# Antibody Fv design against a Woesearchaeota nucleotidyltransferase domain protein

The target is a nucleotidyltransferase domain-containing protein from Candidatus Woesearchaeota archaeon.

Target sequence: MKSLPKLGQEEYIKSSQDKETKRWSIGLNRNNPQIMQLKKIDNLRLIYESNLADYLEEKFAETTIILFGSYSRGEDIINSDIDIAIIGRKDKLIDLSSYENILERKININCYDSLKNINKHLKENLFNGILLAGGFEI

Starting Fv, numbered sequentially along each chain: VH: EVQLVQSGAEVKKPGSSVKVSCKASGGTFSRVRINWVRQAPGQGLEWMGGILVIINRTNYAQKFQGRVTITADESTSTAYMELSSLRSEDTAVYFCARTDLSDGELKEIWGQGTMVTVSS VL: QSVLTQPPSASGTPGLRVTISCSGSSSNVDIFGGNWYQHLPGTAPKLLIHSGDKRASGVPDRFSGSKSGTSASLAISGLQSEDEADYYCAALDSSLRVRVFGGGTKLTVL

Structure prediction before any mutation:
Amino acid sequence: MKSLPKLGQEEYIKSSQDKETKRWSIGLNRNNPQIMQLKKIDNLRLIYESNLADYLEEKFAETTIILFGSYSRGEDIINSDIDIAIIGRKDKLIDLSSYENILERKININCYDSLKNINKHLKENLFNGILLAGGFEI
Amino acid sequence: EVQLVQSGAEVKKPGSSVKVSCKASGGTFSRVRINWVRQAPGQGLEWMGGILVIINRTNYAQKFQGRVTITADESTSTAYMELSSLRSEDTAVYFCARTDLSDGELKEIWGQGTMVTVSS
Amino acid sequence: QSVLTQPPSASGTPGLRVTISCSGSSSNVDIFGGNWYQHLPGTAPKLLIHSGDKRASGVPDRFSGSKSGTSASLAISGLQSEDEADYYCAALDSSLRVRVFGGGTKLTVL
């Protein structure tokens, strides 16, 4: 089975030099309309390859676990956090420090007893996220 | 057991480039992060940059941005660091270090170091 | 000019305890904790402590780390002559997604 293609850093990033100042600027490469989708795939791959997803399933058994926010959409920038929602549990402290070091990002855990306790805008963000475990009941 | 073996010492002239290799034996190379750290004589440790191999994502210290290029070749289990426009201040021992993505203990394996001397 | 500040030297007596301090910031140590490395001349650095207080595999339990806000500390109890080395604190910095080192502390065992 062939592996998914890997994105080089140049495919994520468009750089240009200002002709007058000789300074470089760097932004997302928007010439390829699939760039954000491919970055989303790479980000998800890191969540699984680092074992963060399995760790969360172990620590939050029988819950719905959602990756959301800019990282889930491939819209993250260099200092963006990784945002995780846990549905069906009260707050629980877990040790994330090793995963934060491995992924080089702060990981935010947001616990909610149920979806009905969540405002509309956050619900929309969660529904546009990536389901890591569990599911939604209507 | 995983080991990292670096290329041998180099003597370079100012203005040239150097490319140091870091070959892993054992382990799964695709699931690692490789970082490059140097130490100039009489100085402390200095992080230069790193690569997350599985998605080919690099980051560089600002000081080296534009002069350093870090790459990895999965088929040979080898990472490379190339530093261009060398100056005498780039004389240092260059280390590579490896962390497995799935190792929650953050076990680091270091190469033996590569001395690069820049002189005219 | 190191982003992380360490004393340039420290000394301790065999069998006793020594601590080495590291001053960071809200963008590094406060978020991620400090890491600590032992560096013996002529060798590669060795990771002792990661993520503020976690001992790396194979490191004796007489080495311990802690953090308080933007500060990190390495403690070595039961000090031995072979602990004489350079010690570096390090941290991930969130503002530029870079790794930073302190200037190092030369530990002398008297």

Every structure and binding effect here is predicted by a model, and none is an experimental finding.

## CDR-H2 and the other binding loops

Trial 1 combines VH I55->L and VL S51->W, and the variant is predicted to be a far weaker binder than the template, which for now is the starting Fv. In the template, VH I55 rests against target D42 and L46, and VL S51 against target S97. The variant cannot be placed reliably on the target, so the fault could lie with either the reshaped aliphatic side chain or the bulky indole.

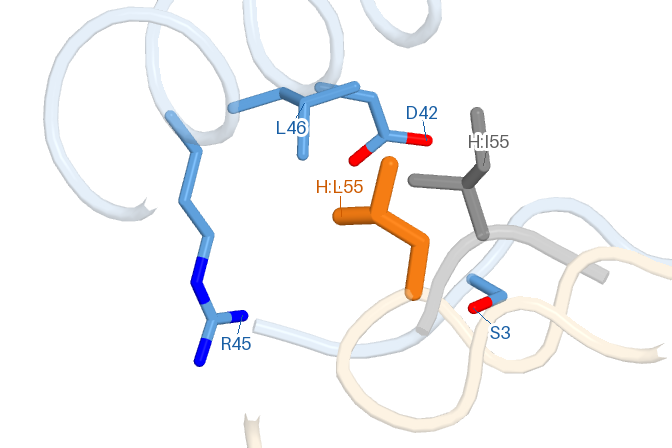
VH I55->L beside target D42, R45 and L46, with the old side chain gray, the new one orange and target residues blue. Each close-up shows one of several predicted models, with close polar atoms joined by dashes; the text goes by what most predictions agree on, which may be fewer bonds.

In trial 2, with VH D103->G, predicted affinity stays about level. The aspartate only grazes target I102, whereas the glycine forms a main-chain hydrogen bond with target S50. Elsewhere, VH N59 loses its hydrogen bond to target E104 and VH L106 leaves target I102, so gains and losses may cancel. The template is unchanged.

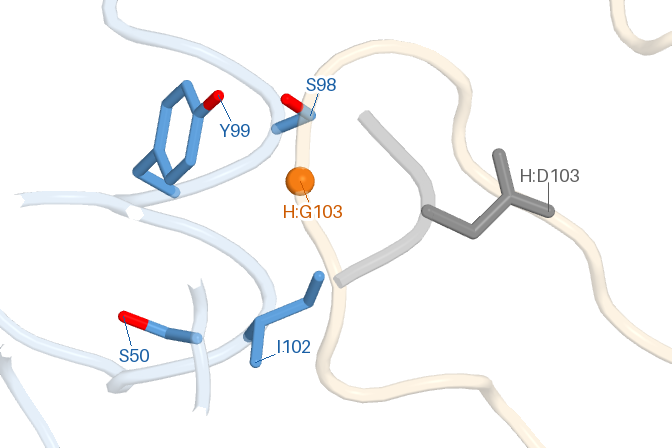
VH D103->G near target S50, S98, Y99 and I102, with the old binder overlaid on the new pose.

Trial 3 pairs VH I54->E with VL S51->T, and the predicted effect is weaker binding. VH I54 lies against target R45 and E49, and glutamate replaces that contact with a negative charge close to E49. VL T51 still touches target S97, so repulsion at VH 54 is the more plausible cause, though it is not tested alone.

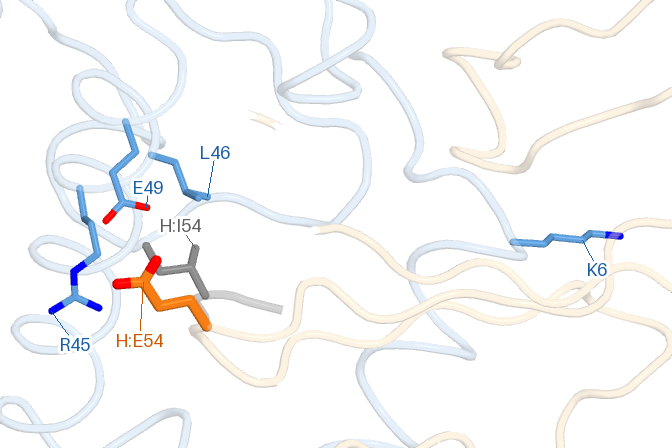
VH I54->E among target K6, R45, L46 and E49.

Bearing VH N56->R and VL F32->S in trial 4, the Fv is expected to bind much less strongly. Both residues at VH 56 merely skim target L7, G8 and Q9. VL F32, however, presses on target E100 and R105, while serine hardly reaches the surface. Losing the ring probably matters more, although the pairing leaves this open.

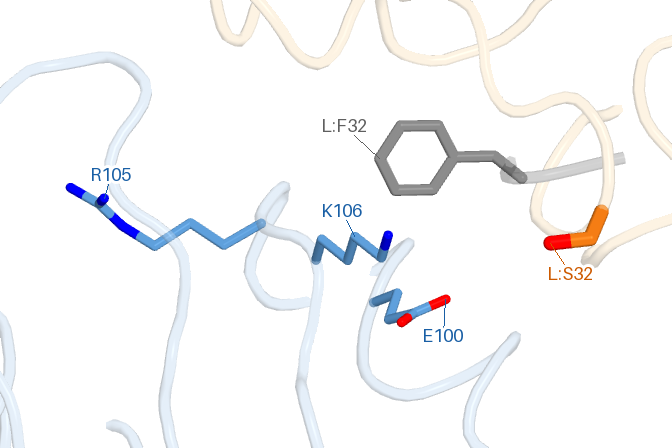
VL F32->S beside target E100, R105 and K106.

With VH I54->Y and VH T58->S in trial 5, the modelled grip is far worse. VH T58 makes only a glancing contact with target Q9, while VH I54 sits directly on target R45 and E49. Tyrosine may be too large there, but the model yields no dependable complex in which to check.

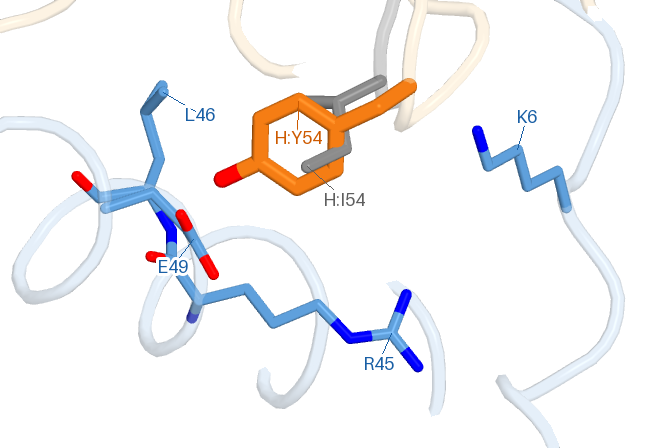
VH I54->Y among target K6, R45, L46 and E49.

In trial 6, VH T58->S with VL R99->D gives what is predicted to be a far weaker binder. VL R99 forms a salt bridge with target E104, and aspartate would set one acid against another. This is a reasonable explanation, but the binding mode is unresolved, and VH T58->S is shared with the previous trial and cannot be cleared. The starting Fv remains the template.

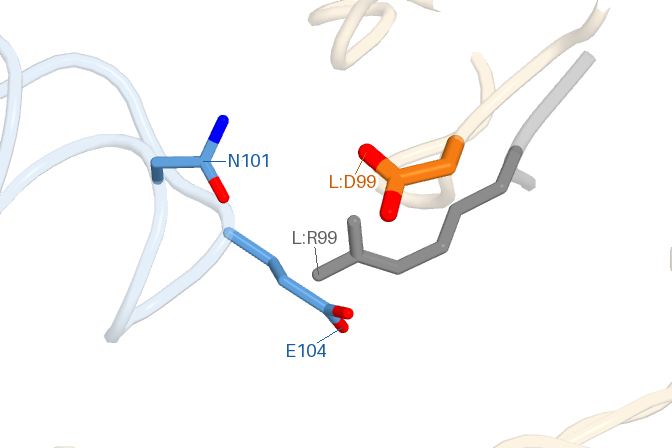
VL R99->D near target N101 and E104, with the variant overlaid on the earlier design's pose.

## Around target L46, I102 and E104

For the VH L52->F variant of trial 7, computed affinity rises. Leucine touches only target L46, whereas phenylalanine also reaches target L103 and E104. The broader ring seems to bridge two stretches of the target, outweighing the loss of hydrogen bonds from VH G104 to target S98 and from VL R97 to target I78. This variant becomes the template.

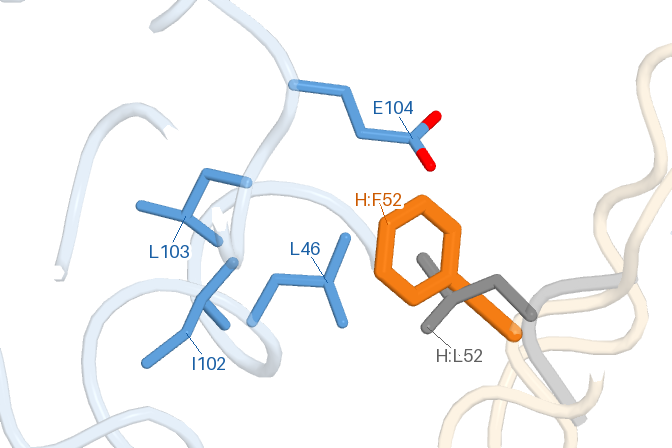
VH L52->F with target L46, I102, L103 and E104.

Trial 8 introduces VH R33->Y and VL I31->L, and binding is predicted to weaken. Tyrosine touches target E104 and hydrogen bonds to it, but cannot reproduce the arginine's salt bridge. VL L31 gains a contact with target K106, where isoleucine has no stable partner. The missing charge is the more probable cause, and neither mutation is kept.

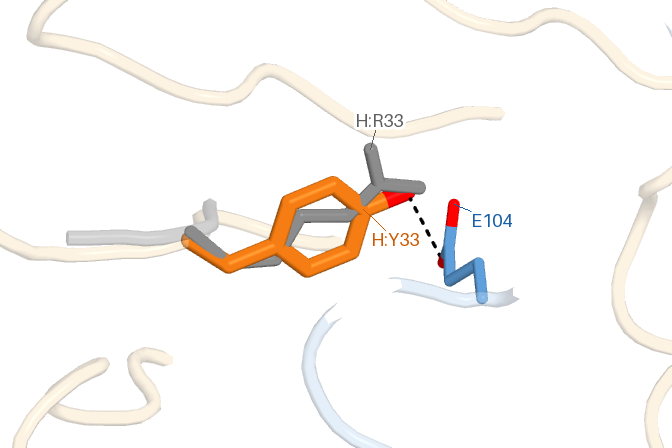
VH R33->Y facing target E104.

Carrying VH I55->Y and VH L101->N in trial 9, the Fv is predicted to bind far less strongly. Two aliphatic contacts are altered at once: VH I55 on target D42 and L46, and VH L101 on target I102. Extra bulk at the first or polarity at the second could be responsible, and no trustworthy structure emerges to separate them.

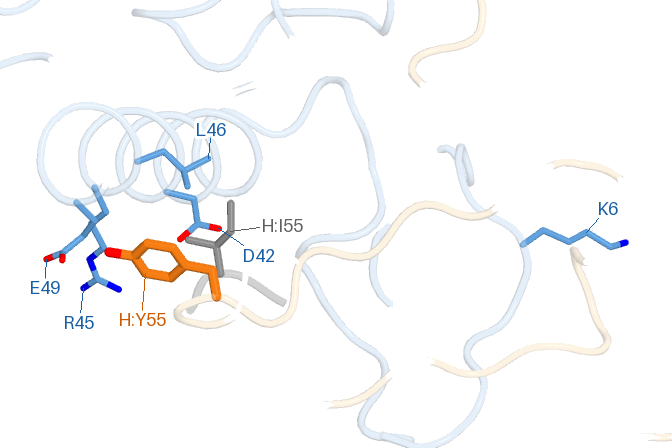
VH I55->Y near target D42, R45, L46 and E49.

With VH N59->Y in trial 10, the Fv is expected to grip the target less well. Asparagine hydrogen bonds to target E104, while tyrosine gives up that bond and only brushes target R105. Contacts also shift in CDR-H3. The short amide appears better placed to reach the carboxylate, and it stays in the template.

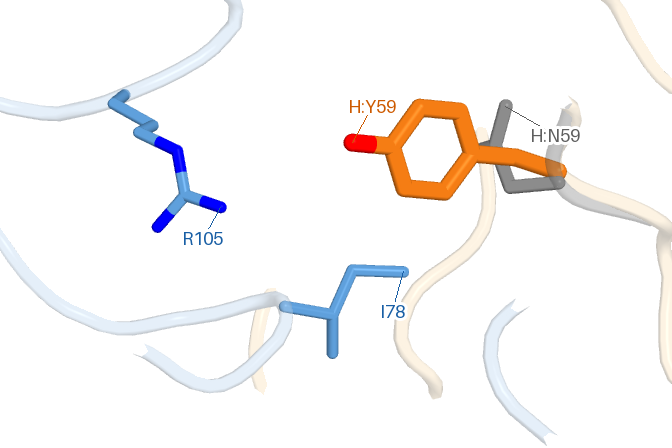
VH N59->Y near target I78 and R105, with the old binder overlaid on the new pose.

Trial 11 combines VH L101->V and VL L92->I, making a stronger predicted binder. VH L101 contacts target I102, whereas valine nestles against target S98, Y99 and I102, and its backbone hydrogen bonds to target N51. VL I92 keeps the contact with target E104 and adds N101. VH F52 also shifts from target L103 toward S50 and I102. The beta-branched side chains may let the loops seat more closely, though neither can be credited alone. Both enter the template.

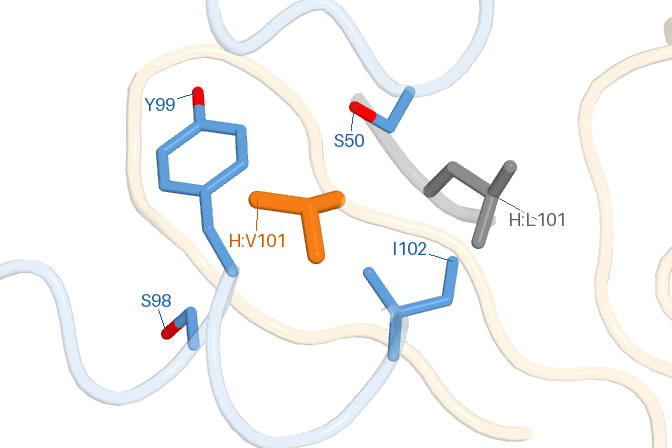
VH L101->V among target S50, S98, Y99 and I102, with the old binder overlaid on the new pose.

## CDR-H1, CDR-L3 and the surface around target E49

In trial 12, with VH R31->N and VL S94->R, computed affinity stays roughly level. VH R31 lies along target E49, forms a salt bridge with it and hydrogen bonds to target N51, while asparagine scarcely makes contact. VL S94 only skims target I78 and N79, but arginine there pairs with target D81. One salt bridge may be compensating for the other. The template stands.

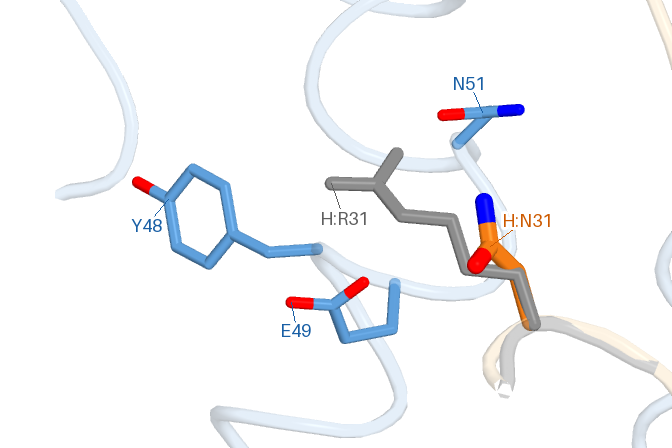
VH R31->N beside target Y48, E49 and N51.

Trial 13 pairs VL S94->R with VL L96->V, and binding is expected to be neither stronger nor weaker. This time VL R94 leans on target K106 instead of pairing with D81, so that salt bridge looks unreliable. Leucine and valine at VL 96 both just graze target I78. Hydrogen bonds from VH R31 and V101 to target N51 are lost, and neither mutation is carried forward.

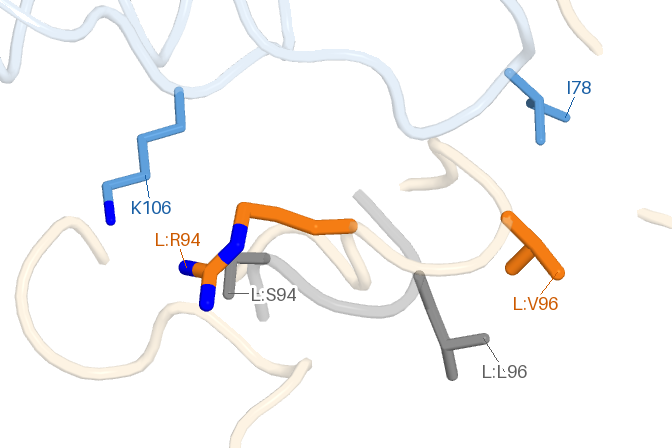
VL S94->R and VL L96->V near target I78 and K106.

Bearing VH R31->M in trial 14, the Fv is modelled to bind less strongly. Methionine offers length without charge, so the salt bridge to target E49 and the hydrogen bond to target N51 disappear. VH R33 also loses its bond to the backbone of target I102. The polar end of VH R31 therefore seems useful, with its loss in trial 12 perhaps masked by the second mutation.

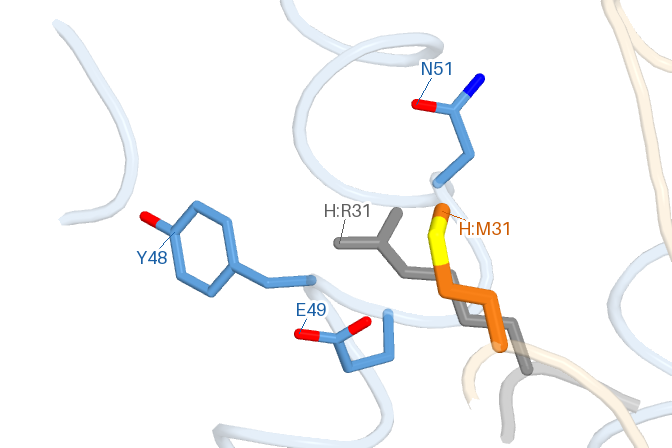
VH R31->M beside target Y48, E49 and N51.

With VH R33->F in trial 15, the predicted grip is far worse. Arginine forms a salt bridge with target E104 and hydrogen bonds to the backbone of target I102, while phenylalanine hardly meets either. VH N59 loses its bond to target E104 too. Together with the milder loss for tyrosine in trial 8, this suggests that the site wants a hydrogen-bond donor, preferably a charged one.

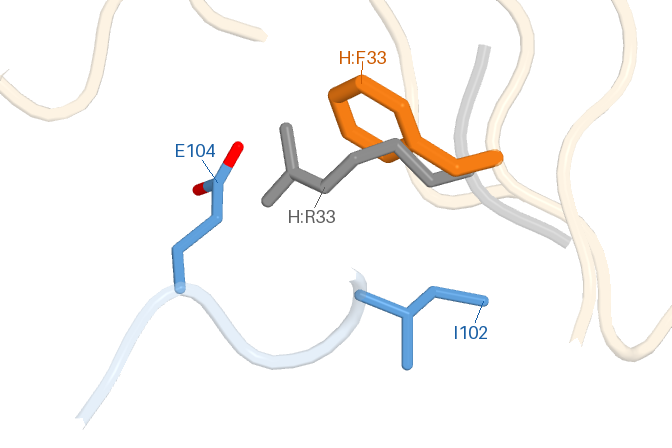
VH R33->F facing target I102 and E104.

In trial 16, VH I54->T with VH N56->G gives a stronger predicted binder. Threonine keeps the contact with target E49 but releases R45. VH N56 only brushes target E11, and glycine has no lasting contact. Meanwhile, VH R31 gains a salt bridge with target D54 and a hydrogen bond to the backbone of target Y48. A smaller, more flexible CDR-H2 tip may let CDR-H1 settle closer, but the two mutations are not separated. Both are kept.

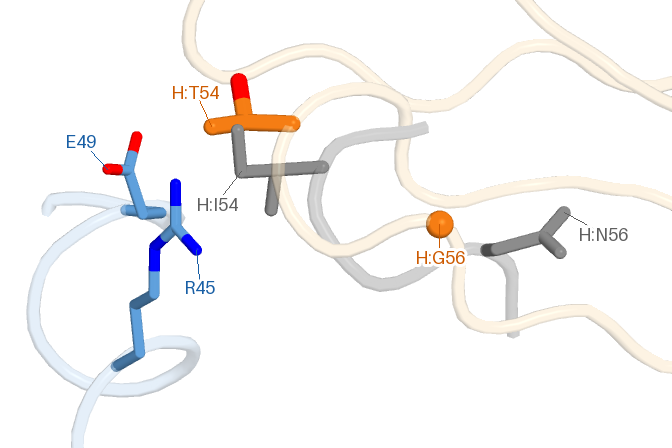
VH I54->T and VH N56->G near target R45 and E49.

## The interface as a whole

The best design is the trial 16 variant, carrying VH L52->F, I54->T, N56->G and L101->V, plus VL L92->I. It is predicted to bind far better than the starting Fv, and its interface is modelled with confidence.

Final sequence: VH: EVQLVQSGAEVKKPGSSVKVSCKASGGTFSRVRINWVRQAPGQGLEWMGGIFVTIGRTNYAQKFQGRVTITADESTSTAYMELSSLRSEDTAVYFCARTDVSDGELKEIWGQGTMVTVSS VL: QSVLTQPPSASGTPGLRVTISCSGSSSNVDIFGGNWYQHLPGTAPKLLIHSGDKRASGVPDRFSGSKSGTSASLAISGLQSEDEADYYCAAIDSSLRVRVFGGGTKLTVL

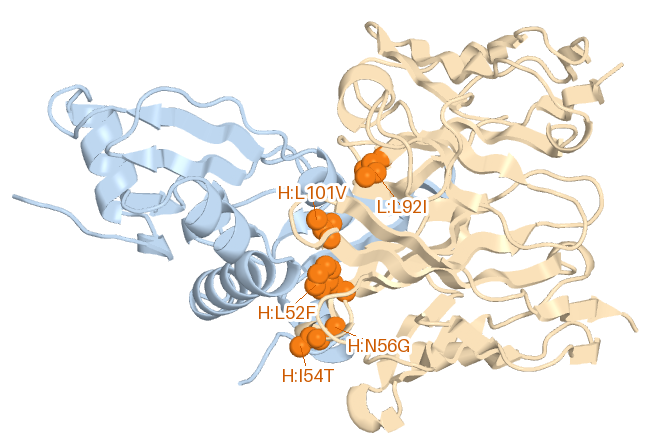
The final complex, with the target pale blue, the binder pale orange and side chains that differ from the start as orange spheres.

The predictions favor positive charges and hydrogen-bond donors at two acidic sites. Target E104 is held by VH R33, VH N59 and VL R99, while target E49 and D54 pair with VH R31. Avoid aromatics at VH 33 and 59, methionine at VH 31 and probably acids facing either site.

Between these sites, the models favor well-fitted nonpolar side chains. Phenylalanine at VH 52, spanning target L46 and I102, is the only predicted gain traced to a single mutation. Compact branched residues suit VH 101, over target S98, Y99 and I102, and VL 92, over target N101 and E104, at least as a pair.

At the CDR-H2 tip, the favored combination is small, uncharged residues at VH 54 and 56, with isoleucine retained at VH 55. Glutamate or tyrosine at VH 54, replacements at VH 55 and loss of the VL F32 ring near target R105 all accompany weaker predicted binding, though always alongside another mutation. The changes tried at VH 103, VL 94 and VL 96 offer no predicted gain.